# Mutating a minibinder against a Sphingomonas Roadblock/LC7 protein

A lone tyrosine marked the binding site on the target, a Roadblock/LC7 domain-containing protein from an unclassified Sphingomonas. Around it lay a mostly helical surface that mixed nonpolar side chains with arginines.

Target sequence: MSLRIREIADGLGSRLRVTAEDRHAGSLVILERGDLSNGTRALLDRYGAEVLRAFLMAARLSLSGGLPDEIVGGPFATQFRLVVDPVVNLALTQDGGLVALDIPASLWDRLYAELCLISAHTSEGLRASTRPTRYN

Starting minibinder: MFKKVFKKLRKIIKKHGSDDSKVIEQLLDQLEKQGKLLLSKEQQIQFFRILKTVVEVFFEDDDGELSDEDRKDFNEIDKELDEIIEELEED

The predicted pose of the binder on its target:
């Protein structure tokens, strides 16, 4: 049983808690904005976390726009969207929009790095699945 | 220049554990390939800024004290990444 919690911050008041939980049925990643009172928590399984990691790199490299939304199915069905107006952020939605989490661009690099570490650690207890799902 | 930085990163990742190295080696392989073929100059700058952050987070995640050798390795990589970014910004 393994639990890893990290909080990342941009120094401007934005905070994101990134929790990795190893469960019998597989790993979970839990994202929660620590600087907002809405208490929204987004849950991703291992595949969803890998898609998010790849999407963050793609978004970071495509700030001029034109990045298609990414959709992940399964028990934690999720849509990732690059939003550039009014401010640049990554919009993550689940449950038809009932779960909505905005990740400001100032947190993307650290979130990406934390997801790299989580992927490295979870591969120790599961079948080797070390490939990021998408880069371009 | 990219090859030298990636070689040092792979060395450091091996020190921190074999399971960590498998995932990071695959990530570095993909990043090296994409940076070589598909990225504009501006995108390469952003890519290396992300890589600086990955290196910083990996060193921060070391629960033990960093040895003098590990701190030297981190400083060397950080400096080389800064130099790469500076060269890209000048062109």
């Amino acid at each position: 049983m393994s639990l890893r919690i990290r909080e990342i911050a941009d120094g401007l008041g934005s905070r994101l808690r990134v929790t990795a939980e190893d469960r019998h049925a597989g790993s979970l990643v839990i994202l929660e904005r620590g600087d907002l009172s809405n208490g929204t928590r987004a849950l991703l399984d291992r595949y969803g976390a890998e898609v998010l990691r790849a999407f963050l790199m793609a978004a970071r490299l495509s700030l001029s726009g034109g990045l298609p939304d990414e959709i992940v199915g399964g028990p934690f069905a999720t849509q990732f969207r690059l939003v550039v107006d009014p401010v640049v952020n990554l919009a993550l939605t689940q449950d038809g929009g009932l779960v909505a989490l905005d990740i400001p661009a100032s947190l993307w690099d650290r979130l990406y790095a934390e997801l790299c570490l989580i992927s490295a650690h979870t591969s120790e207890g599961l079948r080797a699945s070390t490939r990021p799902t998408r880069y371009n | 220049m990219f090859k030298k930085v990636f070689k040092k990163l792979r060395k450091i990742i091996k020190k921190h554990g074999s399971d960590d190295s498998k995932v990071i080696e695959q990530l570095l392989d993909q990043l090296e390939k994409q940076g070589k073929l598909l990225l504009s100059k501006e995108q390469q700058i952003q890519f290396f800024r992300i890589l600086k952050t990955v290196v910083e987070v990996f060193f921060e995640d070391d629960d033990g004290e960093l040895s003098d050798e590990d701190r030297k390795d981190f400083n060397e990589i950080d400096k080389e990444l800064d130099e790469i970014i500076e060269e890209l910004e000048e062109d």

The binder laid its third helix across target Met57, Tyr112, Ala113 and Leu117, while its second helix reached Cys116 and Ala120. A script chose the mutations, applying each set to the running best. Every structure and binding effect described here was computed rather than measured.

## Design 1: T53W, V54M, V57I

In the binder's third helix, Thr53 had touched target Asp109 and Arg110, Val54 had touched Tyr112 and Ala113, and Val57 had touched Ala113 and Leu117. Predicted affinity decreased sharply. No reliable complex emerged, perhaps because this closely fitted face could not accommodate three larger side chains.

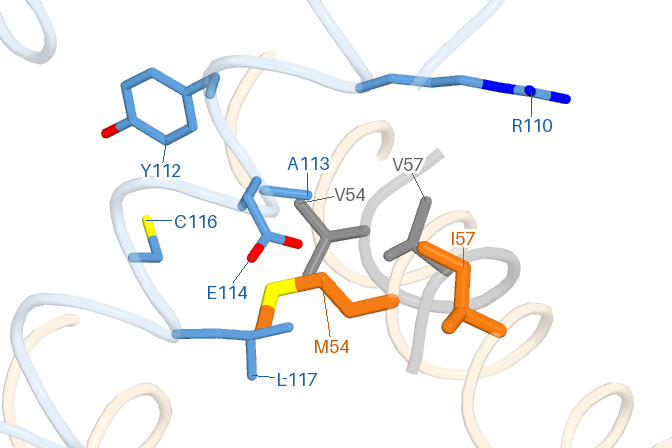
V54M and V57I, with old side chains in gray, new ones in orange, and target residues including Tyr112, Ala113 and Leu117 in blue. Each close-up shows one of several predicted models, with close polar atoms joined by dashes; the description keeps to bonds found in a majority of the models.

## Design 2: L38W, E60S

Binder Leu38, in a loop, had no lasting target contact, whereas Glu60 formed a salt bridge with target Arg110. Predicted affinity was essentially unchanged, and the starting design was retained. The binder shifted and Ser60 made a backbone hydrogen bond to target Arg134, possibly offsetting the lost bridge.

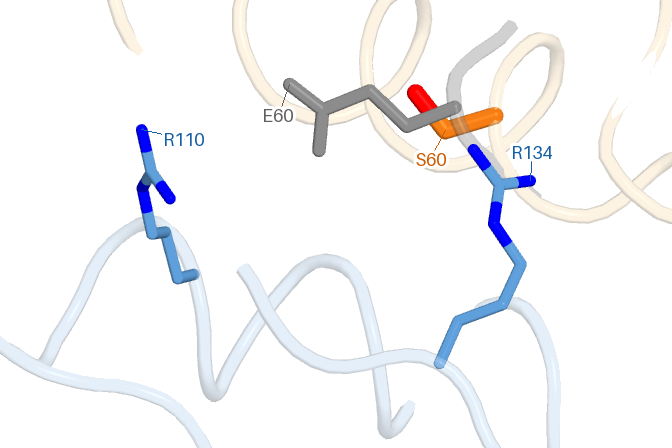
E60S with target Arg110 and Arg134.

## Design 3: D20M, T53R, D61W

Binder Asp20 had sat near target Glu124, Thr53 had touched Asp109 and Arg110, and Asp61 had paired with Arg4 and Arg6 beside Leu117. The design underperformed in silico. In a shifted complex, Met20 was unengaged, Arg53 approached the like charge of target Arg110, and Trp61 lay against Arg4, Leu117 and His121. Repulsion and lost salt bridges probably outweighed the added packing.

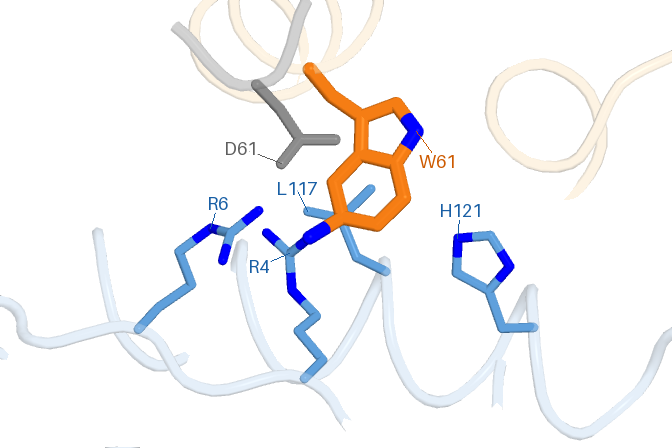
D61W with target Arg4, Arg6, Leu117 and His121.

## Design 4: V23G, Q46N

Val23, in the binder's second helix, had rested on target Ala120, and Gln46, in the third, on Arg60. Predicted affinity increased greatly, making this the running best.

The shorter amide of Asn46 hydrogen-bonded to target Arg60, while Gly23 only grazed Ala120 and Glu124. Binder Asp20 and Val57 gained contacts with target His121 and Glu114, respectively, and binder Asp19 no longer lay near the like-charged Glu124. A better-placed amide and less bulk may both have helped, but their effects were not separated.

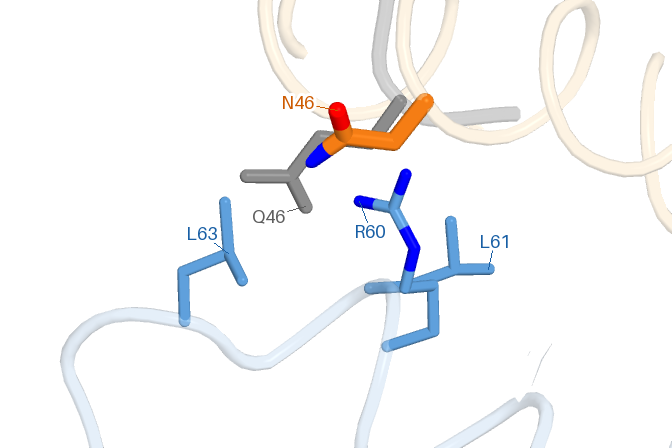
Q46N with target Arg60, Leu61 and Leu63.

## Design 5: S21E, L27I, E42Q

Binder Ser21 had brushed target Glu124, Leu27 had covered Cys116, and Glu42 had no regular partner. The calculation favored this design, which became the running best. Ile27 still covered Cys116, and neither Glu21 nor Gln42 engaged the target. Binder Asp20 was no longer close to target Glu124, possibly easing repulsion, but the contacts otherwise explained little.

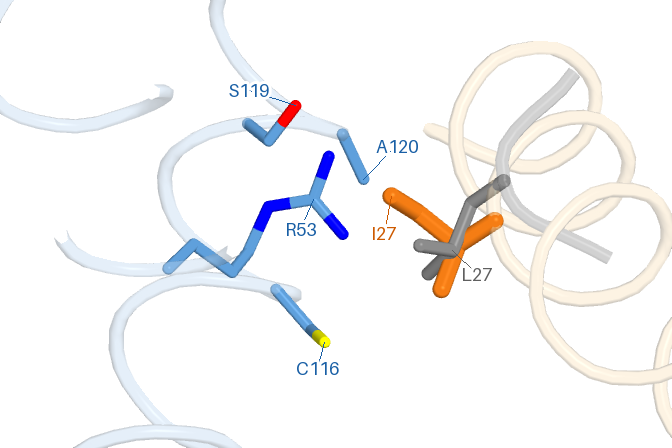
L27I with target Arg53, Cys116, Ser119 and Ala120.

## Design 6: I24L, I50V, E56Q

Binder Ile24 had skimmed target Ala120, Ile50 had nestled among Met57, Arg60 and Tyr112, and Glu56 had been unengaged. Predicted affinity held about level, so the mutations were not kept. Val50 preserved its neighbors and Leu24 met Ala120 more fully, while binder Gln43 gained target Leu63 and Val57 lost Glu114. These small exchanges may have canceled out.

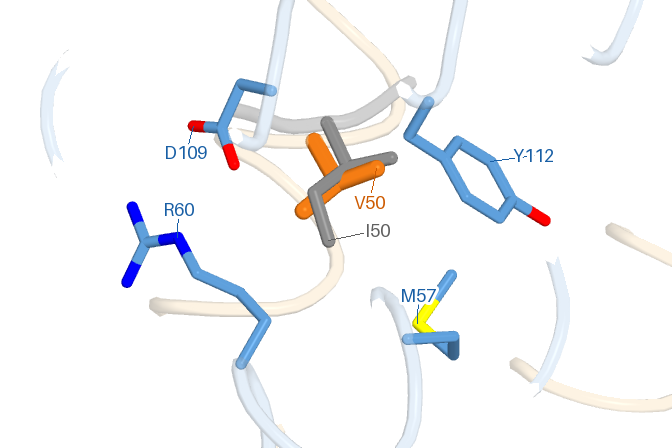
I50V with target Met57, Arg60, Asp109 and Tyr112.

## Design 7: D20E, L31Q, E60Q

Binder Asp20 had hydrogen-bonded to target His121, Leu31 had leaned on Tyr112, and Glu60 had paired with Arg110. The mutations were predicted to destabilize the complex severely. Glu20 kept the hydrogen bond, but Gln31 left Tyr112 and Gln60 left Arg110. The binder shifted, parting its Gln30 from target Arg53 and its Gln34 from Met57 and Leu61. Replacing a nonpolar contact with an amide may have unseated the second helix.

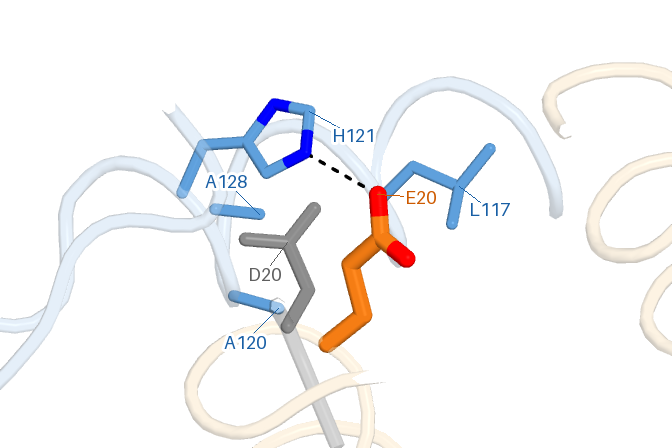
D20E with target Leu117, Ala120 and His121.

## Design 8: I27F, Q43N

Binder Ile27 had covered target Cys116, and Gln43 had hydrogen-bonded to the Leu61 backbone. Predicted affinity was lower. Asn43 kept that bond and Phe27 additionally reached target Arg53, but the binder moved, breaking the hydrogen bonds from its Asp20 to His121 and its Gln30 to Arg53. The bulky ring was a plausible cause.

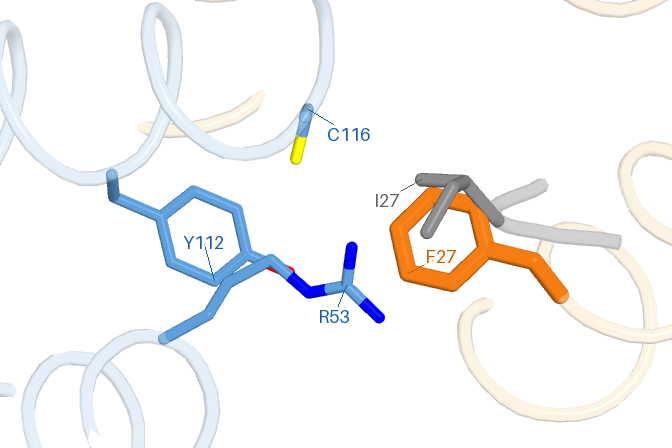
I27F with target Arg53, Tyr112 and Cys116, the old binder superimposed on the new pose.

## Design 9: D19P, Q30E

Binder Asp19 had lacked a stable partner, and Gln30 had hydrogen-bonded to target Arg53. The calculation showed no clear preference, and the running best stood. Pro19 scarcely reached target Glu124. Glu30 formed a salt bridge with Arg53, a gain perhaps balanced by binder Gln34 losing target Met57 and Leu61.

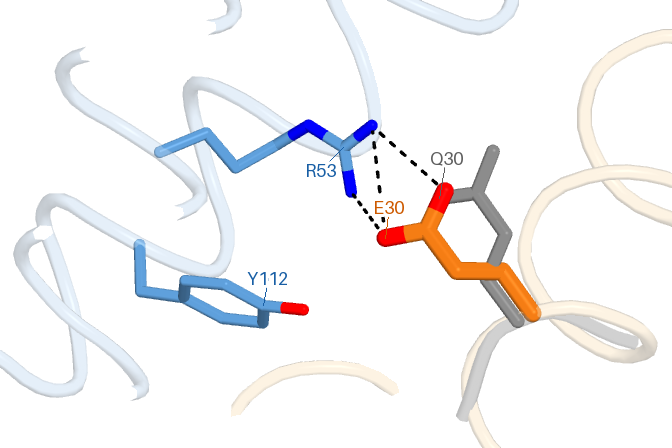
Q30E with target Arg53 and Tyr112.

## Design 10: I24L, I50V

These mutations recurred without E56Q, at the binder isoleucines beside target Ala120 and among Met57, Arg60 and Tyr112. The design roughly matched the running best in silico and was not adopted. Leu24 again met Ala120 and Val50 kept its partners, suggesting that a slightly smaller nonpolar residue sufficed at position 50.

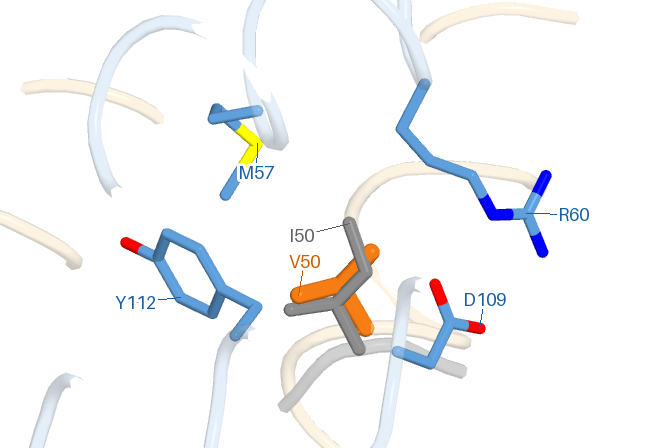
I50V beside target Met57, Arg60, Asp109 and Tyr112.

## Design 11: Q30W, E60V

Binder Gln30 and Glu60 had made polar contacts with target Arg53 and Arg110, respectively. Predicted affinity decreased. Val60 found no partner, and Trp30 settled on target Met57 while binder Gln34 lost Met57 and Leu61. The ring apparently did not repay the lost interactions, although neither mutation was tested alone.

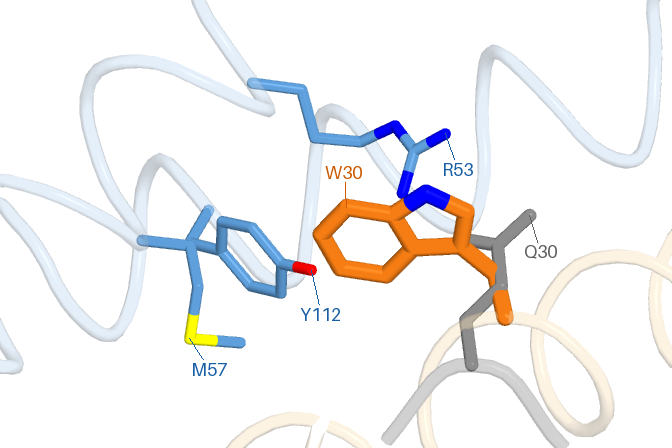
Q30W with target Arg53, Met57 and Tyr112.

## Design 12: G23A, L31I

Binder Gly23 had lightly touched target Ala120 and Ser123, and Leu31 had rested on Tyr112. The pair was disfavored by the calculation. Ala23 contacted Ala120 and Ile31 stayed on Tyr112, so the contacts offered no clear explanation. The added methyl or the altered branching may have disturbed a close fit.

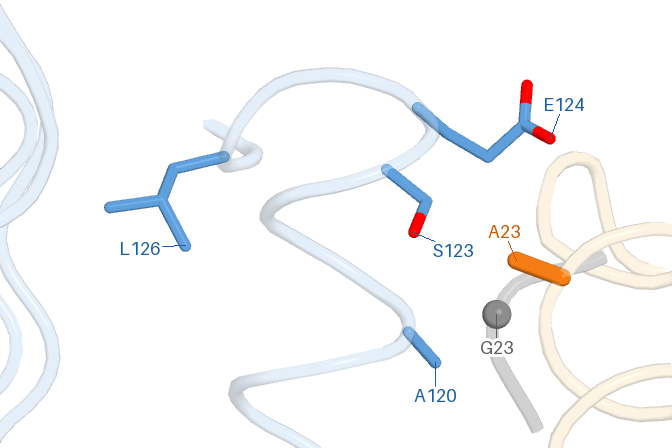
G23A with target Ala120, Ser123 and Glu124.

## Design 13: Q30E, I50D

Binder Gln30 had bonded to target Arg53, and Ile50 had sat among Met57, Arg60 and Tyr112. Predicted affinity was far lower, and the binder could not be placed with confidence. Since Q30E had been tolerated in design 9, the likelier cause was Asp50, whose carboxylate would be costly to strip of water in a largely nonpolar setting.

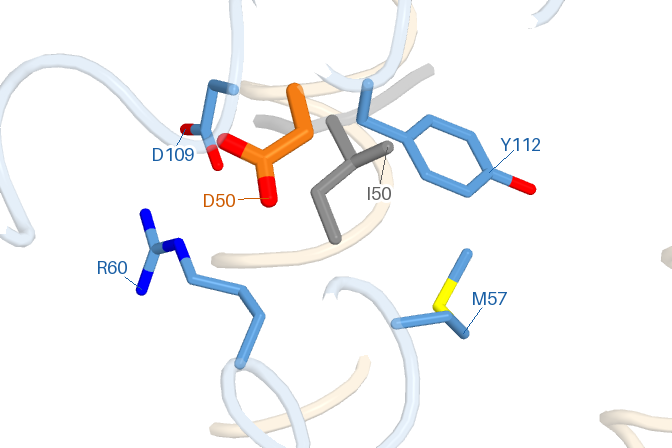
I50D with target Met57, Arg60, Asp109 and Tyr112, the variant superimposed on the earlier design's pose.

## Design 14: D20M, L31F, N46L

Binder Asp20 and Asn46 had hydrogen-bonded to target His121 and Arg60, respectively, and Leu31 had touched Tyr112. This design underperformed badly in silico. In the shifted complex, Met20 and Phe31 held no lasting contact, and Leu46 lay on target Arg60 and Leu61 without hydrogen bonds. Binder Asp19 took over His121, but binder Gln30 and Gln34 lost their partners. Several losses probably added up.

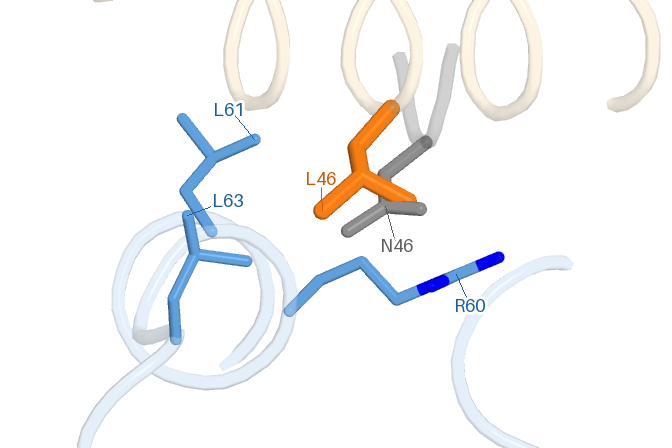
N46L with target Arg60, Leu61 and Leu63.

## Design 15: Q30V, L31A, I50K

Binder Gln30 had bonded to target Arg53, while Leu31 and Ile50 had both touched Tyr112. The calculation strongly disfavored the design and gave no dependable arrangement. Lys50 would have brought a positive charge beside target Arg60, and Ala31 would have covered less of the tyrosine, so either could have contributed.

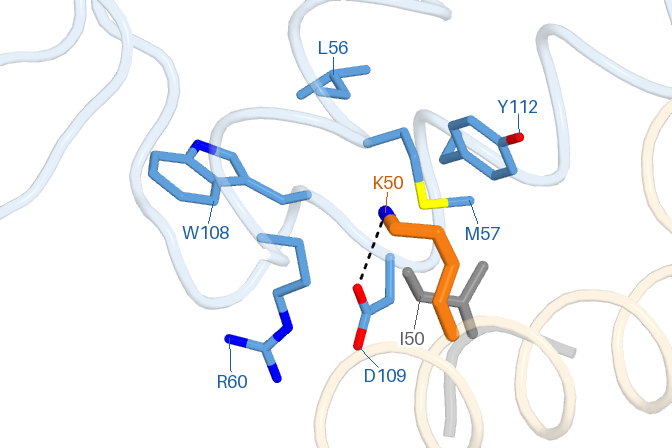
I50K with target Met57, Arg60, Trp108 and Tyr112.

## Design 16: Q34I, R49A, E60L

Binder Gln34 had touched target Met57 and Leu61, Arg49 had lain near the like-charged Arg60, and Glu60 had paired with Arg110. Predicted affinity hardly moved, leaving the running best in place. Ile34 kept only Met57, and Leu60 disengaged. Compensation may have come from Ala49, which removed the repulsion, and binder Asp61, which now bridged to Arg110.

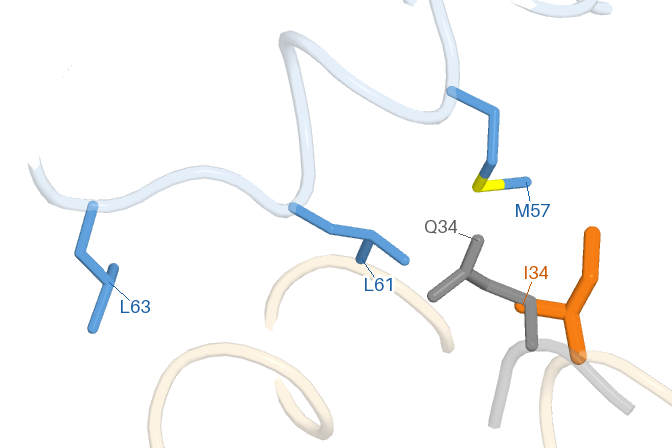
Q34I with target Met57, Leu61 and Leu63.

## The overall best

Design 5, carrying S21E, V23G, L27I, E42Q and Q46N, finished as the best, with a predicted affinity far higher than that of the starting design and a confidently modelled interface.

Final sequence: MFKKVFKKLRKIIKKHGSDDEKGIEQILDQLEKQGKLLLSKQQQINFFRILKTVVEVFFEDDDGELSDEDRKDFNEIDKELDEIIEELEED

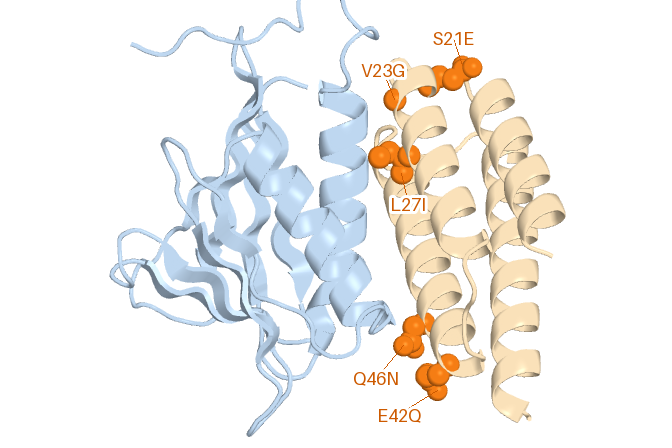
The final complex, with the target in pale blue, the binder in pale orange and side chains that differ from the start as orange spheres.

## What this target wants from a binder

The predictions favored a nonpolar core, with binder Ile27 on target Cys116, Leu31 on Tyr112, and Phe47, Ile50, Val54, Val57 and Phe58 spanning the target surface from Met57 to Leu117. Position 50 accepted isoleucine or valine, whereas every design that replaced Leu31 fared worse, always alongside other mutations.

Around that core, they favored glycine at binder position 23 together with an asparagine at 46 that hydrogen-bonded to target Arg60. Further polar contacts joined binder Asp20 to target His121, Gln30 to Arg53, Gln43 to the Leu61 backbone, and Asp61 to Arg4 and Arg6. Glutamate was tolerated at position 30, and the salt bridge from Glu60 appeared dispensable when other contacts replaced it.

The features to avoid, inferred from combined mutations, were a charge of either sign at binder position 50, added bulk along 53, 54 and 57, aromatic rings at 27, 30 or 31, and nonpolar replacements for the polar contacts at 20, 46 and 61.